Scientist: The target is a DUF3168 domain-containing protein from Amycolatopsis: MELLGPFPDAEDFALALLESAGPTALATPEVIAPPLVVIRRTGGSDDAITDIPRIQVDCYGATRRQAADLAEQCRQLVIASPATGFDHVSIDQSWTESAPVFVPYGDPASQRVTATYRLALRRAR

The starting nanobody, numbered sequentially along the chain, is: QVQLVESGGGSAQPGGSLRLSCAVSGSTSGLLSMGWFRQAPGKQRELVARIASRINFANYADSVKGRFTISRDNGWNTVYLQSNSLKPEDSAVYYCNVSIWERGRIEPDRYWGQGTQVTVSS

Predicted starting complex, target first:
Amino acid sequence: MELLGPFPDAEDFALALLESAGPTALATPEVIAPPLVVIRRTGGSDDAITDIPRIQVDCYGATRRQAADLAEQCRQLVIASPATGFDHVSIDQSWTESAPVFVPYGDPASQRVTATYRLALRRAR
Amino acid sequence: QVQLVESGGGSAQPGGSLRLSCAVSGSTSGLLSMGWFRQAPGKQRELVARIASRINFANYADSVKGRFTISRDNGWNTVYLQSNSLKPEDSAVYYCNVSIWERGRIEPDRYWGQGTQVTVSS
Repeated sequence: MELLGPFPDAEDFALALLESAGPTALATPEVIAPPLVVIRRTGGSDDAITDIPRIQVDCYGATRRQAADLAEQCRQLVIASPATGFDHVSIDQSWTESAPVFVPYGDPASQRVTATYRLALRRAR
Repeated sequence: QVQLVESGGGSAQPGGSLRLSCAVSGSTSGLLSMGWFRQAPGKQRELVARIASRINFANYADSVKGRFTISRDNGWNTVYLQSNSLKPEDSAVYYCNVSIWERGRIEPDRYWGQGTQVTVSS
């Protein structure tokens, strides 16, 4: 069976989507300068038409409030990402798999909030 | 398929204000965000401010926070940058940018305007 085309790059989509919340990256830098959103695909599943990646979003803040606010902004952007105003959206559905939660980070100057989302991305033609 | 035209640049005295506008035309389906970048001579292009298309979130460079305000109209046709308390360090060419995700693309398309010069006298 011949595929119609490659699935969209879920990390590139998430990067562009979440840039409105704050600085974004696809890899955690050695020195974190909050605020920062780090995005990684950690897995997922697909069928012949739709890719359903699992996207981990790590939000770093100088305070717990900054990290939590950043994470909530990211969550709202993800939830609002379907129905972006065109006939055949590149992202059909989105949902929260693991809600934002504080996860200890070794540097006491930074607070980290981690969440996991699922995105349903339509196969490129 | 998207065209961006910046306007509102010019000369200002320190402490003055300018309002930059970016008219966005063409197909804006899949619009993710709109923003302003700037580039001074000999420097890399840097983000000034970015605003989400779907919710009222804006992000600012530290150097402009509290002085600049990004906004958009509800029709997604124009993004604005209100630039107050201008400093000579704000002198640069300012570029409008939009990020759009459309069906069949591997990554978002980024569209840039031609730029508008802002000059703040010393």

Colleague: Every structure and outcome here is a model's prediction, not a laboratory measurement.

Scientist: The first trial makes G30N and L32I in CDR1. Binder G30 grazes target F86, while L32 rests against target F13 and A16. What happens?

Colleague: The pair is predicted to be advantageous and becomes the baseline. The pose shifts: I32 meets target A16, E19 and F86, and N30 lightly touches F86 and D87. Binder S33 gains a hydrogen bond to target E19, while CDR2 gains some contacts and loses others. Branched isoleucine may suit the new seating, but neither substitution can be credited alone.

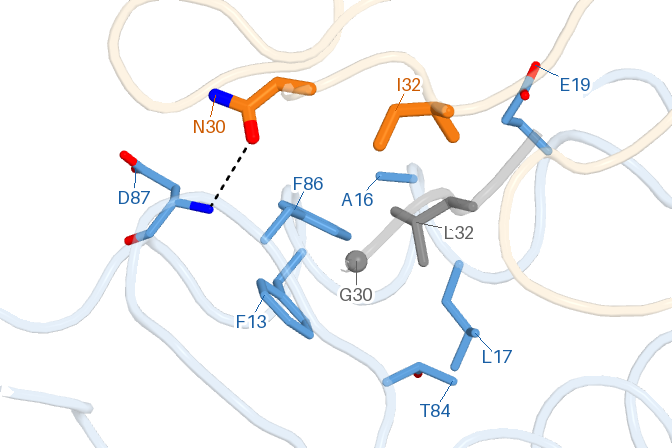
L32I and G30N near target F13, A16, E19, F86 and D87, with old side chains gray, new ones orange and target residues blue. In every panel, a dashed line is a polar contact in that particular model; some don't hold up in repeat predictions, and the text doesn't count them.

Scientist: Next come R50F, A52Q and I55L in CDR2. Binder R50 lies against target S20, A52 brushes it, and I55 sits on target L77 and A80.

Colleague: These are predicted to be severely damaging, so the baseline stays. No reliable pose emerges, which leaves no new contacts to read. Glutamine may crowd the space beside target S20, or the lost charge or altered branching may matter.

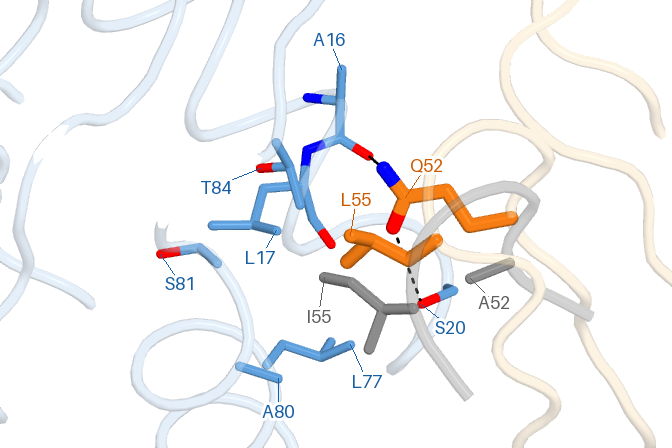
I55L and A52Q near target S20, L77 and A80.

Scientist: What about I106S, E107L and R110K in CDR3? Binder I106 lies across target L15, A16 and E19, while the other two make no lasting contact.

Colleague: The set is predicted to be strongly advantageous, and all three carry forward. S106 touches target A16 and hydrogen-bonds to E19, while L107 and K110 make no lasting contact either. Binder N30 settles against target D87, although the hydrogen bonds from binder S33 to E19 and W101 to D87 disappear. A hydroxyl plausibly suits the carboxylate of E19, and removing E107 may help near an acidic surface.

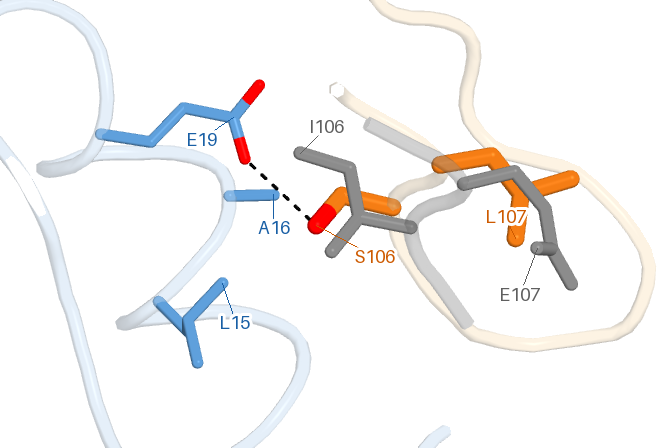
I106S and E107L with target L15, A16 and E19.

Scientist: Now take N59S and W101P. Binder N59 hydrogen-bonds to the backbone of target A21, and W101, in CDR3, covers target P8, D12, F13, A16 and F86.

Colleague: The prediction is heavily damaging, with no dependable placement of the nanobody. Proline cannot cover the broad, partly aromatic patch that tryptophan does, and serine may be too short to reach the target backbone. Either loss could be enough.

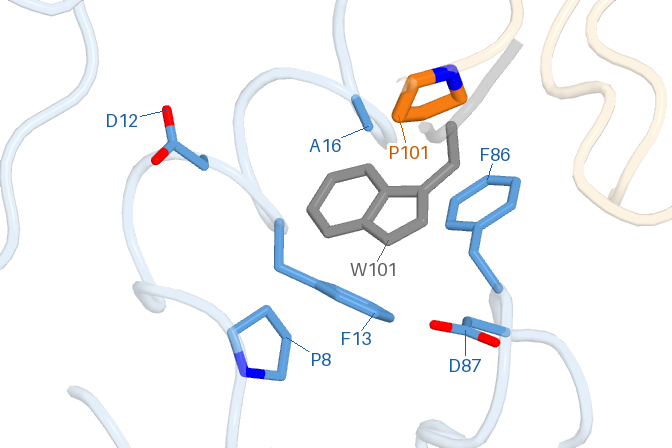
W101P overlaid on the earlier design's pose, with target P8, D12, F13, A16 and F86.

Scientist: How do L31M and S99A fare? Binder L31 just grazes target F86, and S99 hydrogen-bonds to target E19.

Colleague: Modest as they look, they are predicted to be very damaging, and the pose becomes uncertain. Alanine lacks the hydroxyl that bonds to E19, which is a likely cost, though methionine could contribute too.

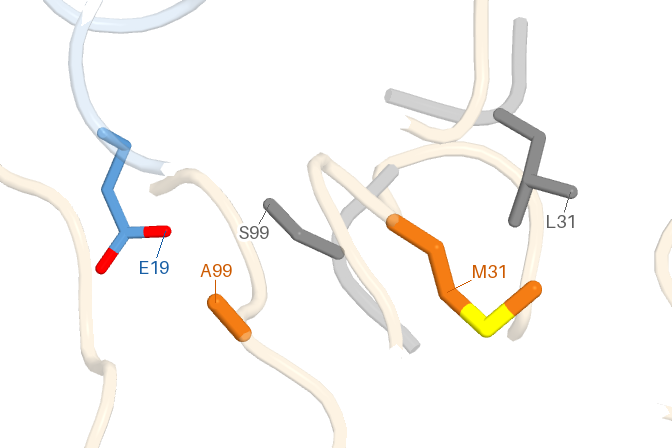
S99A and L31M with target E19.

Scientist: Then there are R54W and G104H. Binder R54 leans on target T84 and hydrogen-bonds to the backbone of G85, while G104 skims target D12.

Colleague: This trial is predicted to be badly damaging and yields no trustworthy complex. A rigid indole may be unable to reproduce arginine's bond to the target strand. Histidine could also restrict a CDR3 turn that relies on glycine.

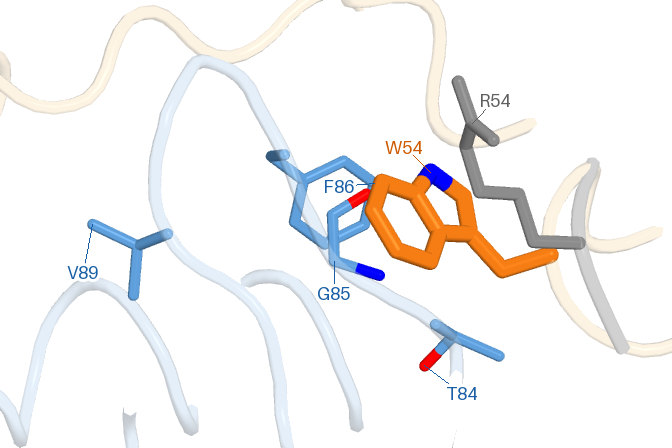
R54W overlaid on the earlier design's pose, with target T84, G85 and F86.

Scientist: And S53R with G104N? Binder S53 touches target F86 only lightly, as G104 does D12.

Colleague: Again the change is predicted to be severely damaging, with the docking unresolved. Such faint contacts explain little. Arginine may be too bulky at position 53, or the loop may need glycine at 104.

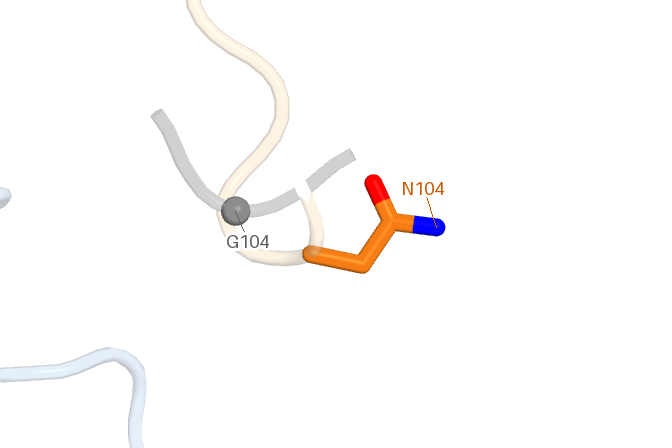
G104N overlaid on the earlier design's pose, with no target residue close enough to be drawn.

Scientist: Consider I55P, F57I and P108L. Binder I55 contacts target L77 and A80, F57 spans target S20, A21, Q73 and L77, and P108 brushes target E19.

Colleague: Together they are predicted to be strongly damaging. P55 keeps the contacts isoleucine had and L108 presses against target E19, but I57 retains only L77, and binder S106 loses its bond to E19. The aromatic ring at 57 bridges two target helices, and isoleucine probably lacks that reach.

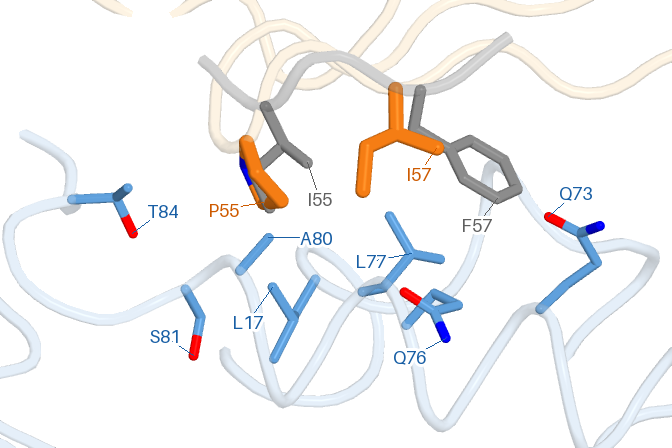
I55P and F57I near target Q73, L77 and A80.

Scientist: What follows from R50L and S106G? Binder R50 rests against target S20, while S106 touches A16 and bonds to E19 of the target.

Colleague: A large damaging effect is predicted, and no convincing pose remains. The pair removes a positive charge and a hydroxyl from around target E19, which may leave it short of partners. Glycine might also loosen CDR3.

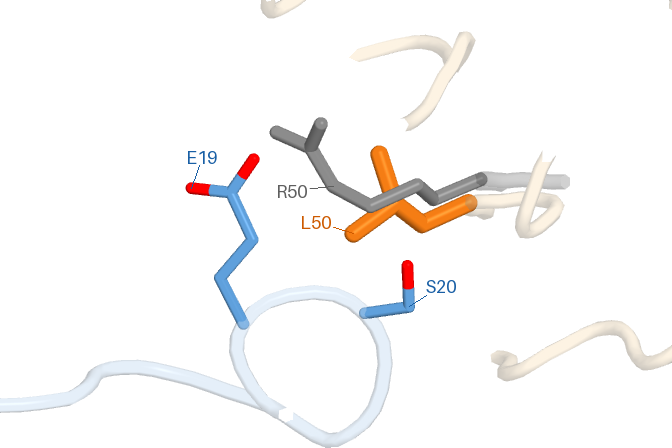
R50L beside target E19 and S20.

Scientist: Another trial combines S33L, R50E and A52G. Binder S33 grazes target E19 and S20, R50 lies against S20, and A52 just reaches it.

Colleague: That combination is predicted to be highly damaging, with no settled binding mode. Glutamate would put a negative charge near target E19, and leucine adds bulk where a small polar group sat. Both are plausible causes.

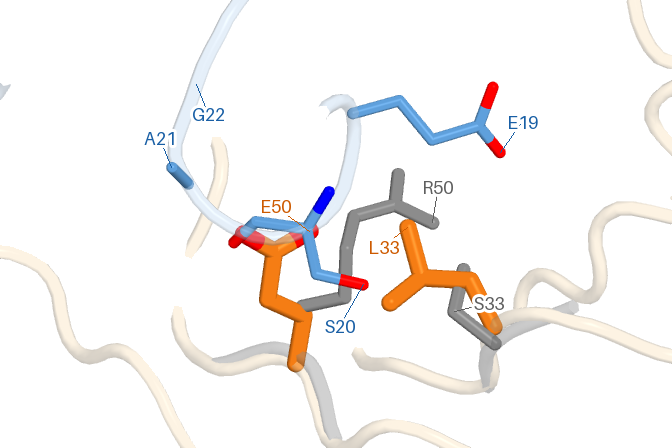
R50E and S33L overlaid on the earlier design's pose, with target E19, S20 and A21.

Scientist: Suppose we have N30G and G104A. Binder N30 rests on target D87 and hydrogen-bonds to its backbone, and G104 skims target D12.

Colleague: They are predicted to be very damaging, and the model cannot place the nanobody with confidence. Returning to glycine at 30 removes the side chain that meets D87. However, histidine, asparagine and alanine at 104 all appear in poor variants, so glycine may matter there, although it never changes alone.

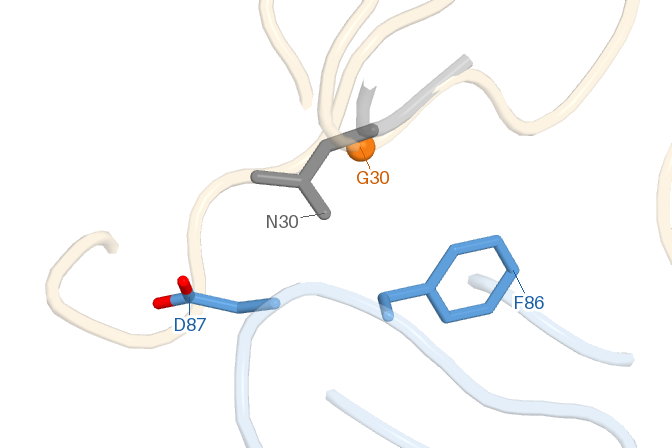
N30G overlaid on the earlier design's pose, with target F86 and D87.

Scientist: What of I32Y with F57I? Binder I32 sits against target A16, E19 and F86, and F57 against target S20, A21, Q73 and L77.

Colleague: Here the prediction is gravely damaging, without a credible pose. Tyrosine may overfill the space at 32. This is also another poor variant with isoleucine at 57, consistent with a need for the ring.

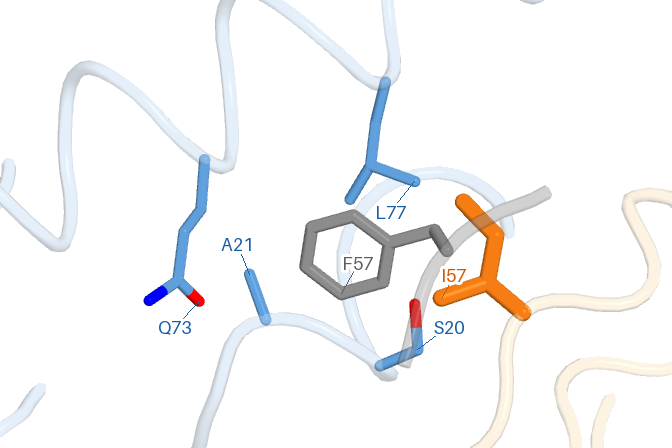
F57I with target S20, A21, Q73 and L77.

Scientist: Next are N56D and S106P. Binder N56, in CDR2, has no persistent target contact, while S106 touches target A16 and hydrogen-bonds to E19.

Colleague: These are predicted to be advantageous, and both join the baseline. D56 makes no persistent contact either, but P106 lies along target D12, L15 and A16. Target E19 loses the serine's bond yet gains a hydrogen bond from binder S33 and a salt bridge from R50. That may outweigh binder D109 coming near E19, like charge to like, and N30 losing its packing against target D87. Proline may steady the loop while fitting the helix face, though its share is not isolated.

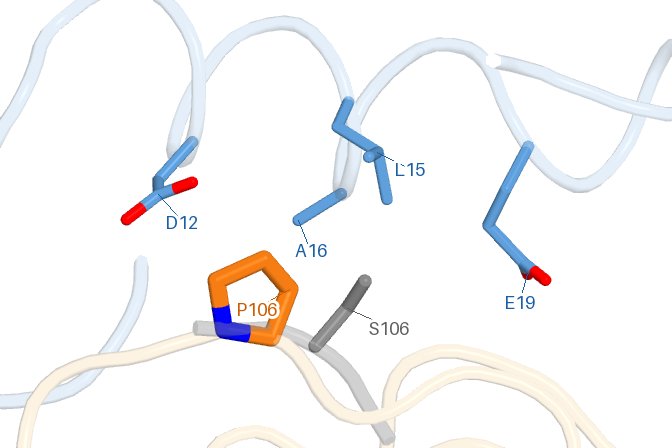
S106P with target D12, L15, A16 and E19.

Scientist: How about A52S and S99H? Binder A52 brushes target S20, and S99 hydrogen-bonds to target E19.

Colleague: They are predicted to be deeply damaging, leaving the pose in doubt. Histidine can donate a hydrogen bond, but its ring may not fit where serine does. With alanine also faring poorly, position 99 may need to be both small and polar, though serine at 52 could share the blame.

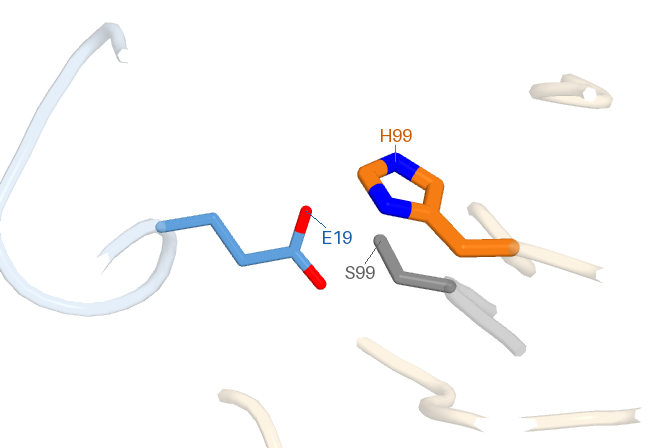
S99H beside target E19.

Scientist: Take F57Y and P106V. Binder F57 spans target S20, A21, Q73 and L77, and P106 meets target D12, L15 and A16.

Colleague: The pair is predicted to be strongly damaging. Y57 keeps the ring's contacts and adds a hydrogen bond to target Q73, and binder D109 no longer sits near target E19. V106 keeps L15 and A16 but loses D12. These contacts hardly explain so large a drop. Losing proline's rigidity or accommodating the tyrosine hydroxyl might be costly.

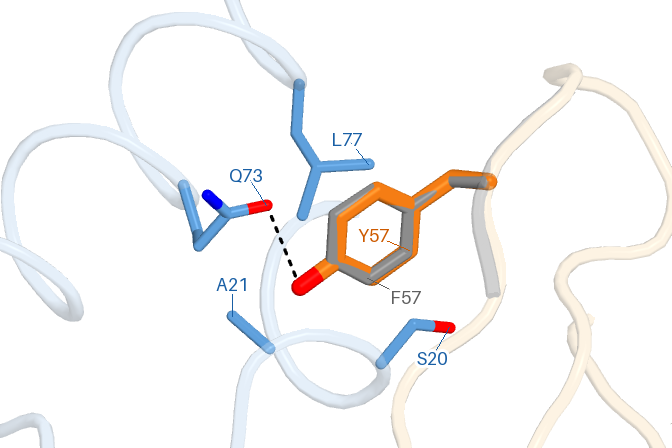
F57Y with target S20, A21, Q73 and L77.

Scientist: And L31P with A52E? Binder L31 lightly touches target F86, and A52 lightly touches target S20.

Colleague: Their predicted effect is severely damaging, and no firm pose is found. Proline may distort CDR1, while glutamate brings bulk and negative charge toward the helix bearing target E19. Every replacement at 52 appears in a poor variant, hinting at a close fit for alanine, but each comes with other substitutions.

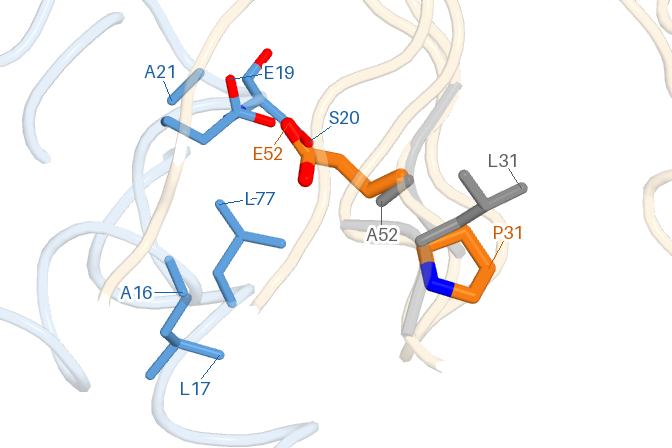
A52E and L31P overlaid on the earlier design's pose, with target A16, E19 and S20.

Scientist: Which design comes out best overall?

Colleague: The one carrying G30N, L32I, N56D, S106P, E107L and R110K. It is predicted to be far better than the start, with a confidently modelled interface. Its sequence is: QVQLVESGGGSAQPGGSLRLSCAVSGSTSNLISMGWFRQAPGKQRELVARIASRIDFANYADSVKGRFTISRDNGWNTVYLQSNSLKPEDSAVYYCNVSIWERGRPLPDKYWGQGTQVTVSS

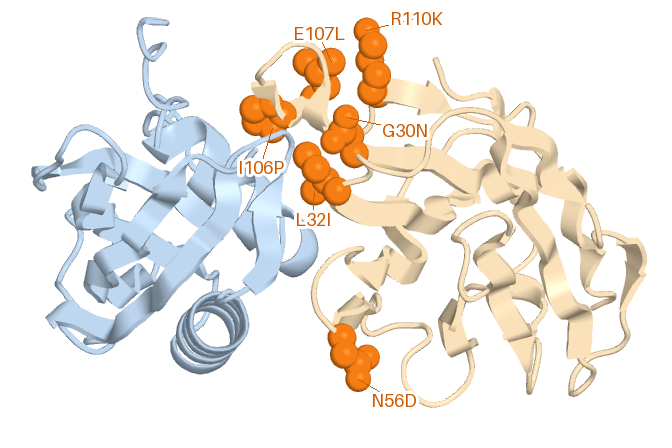
The whole final complex, with the target pale blue, the binder pale orange and side chains that differ from the start as orange spheres.

Scientist: So what does this target want from a binder?

Colleague: The predictions favor nonpolar cover over its helices and neighboring strand. On the binder, that means compact I32 against target A16 and F86, broad W101 over F13 and F86, P106 along D12, L15 and A16, I55 on L77 and A80, and the F57 ring reaching from S20 to L77.

They also favor polar partners for target E19, supplied by small hydroxyls at binder S33 and S99 and a positive charge at R50. Binder R54 and N59 add hydrogen bonds to the target backbone at G85 and A21.

They disfavor stripping partners from target E19, shrinking the binder's aromatic side chains, adding bulk at 32 or 33, and replacing A52 or G104. An extra hydrogen bond does not guarantee a gain. Because substitutions always come in groups, each preference at a single position remains an inference.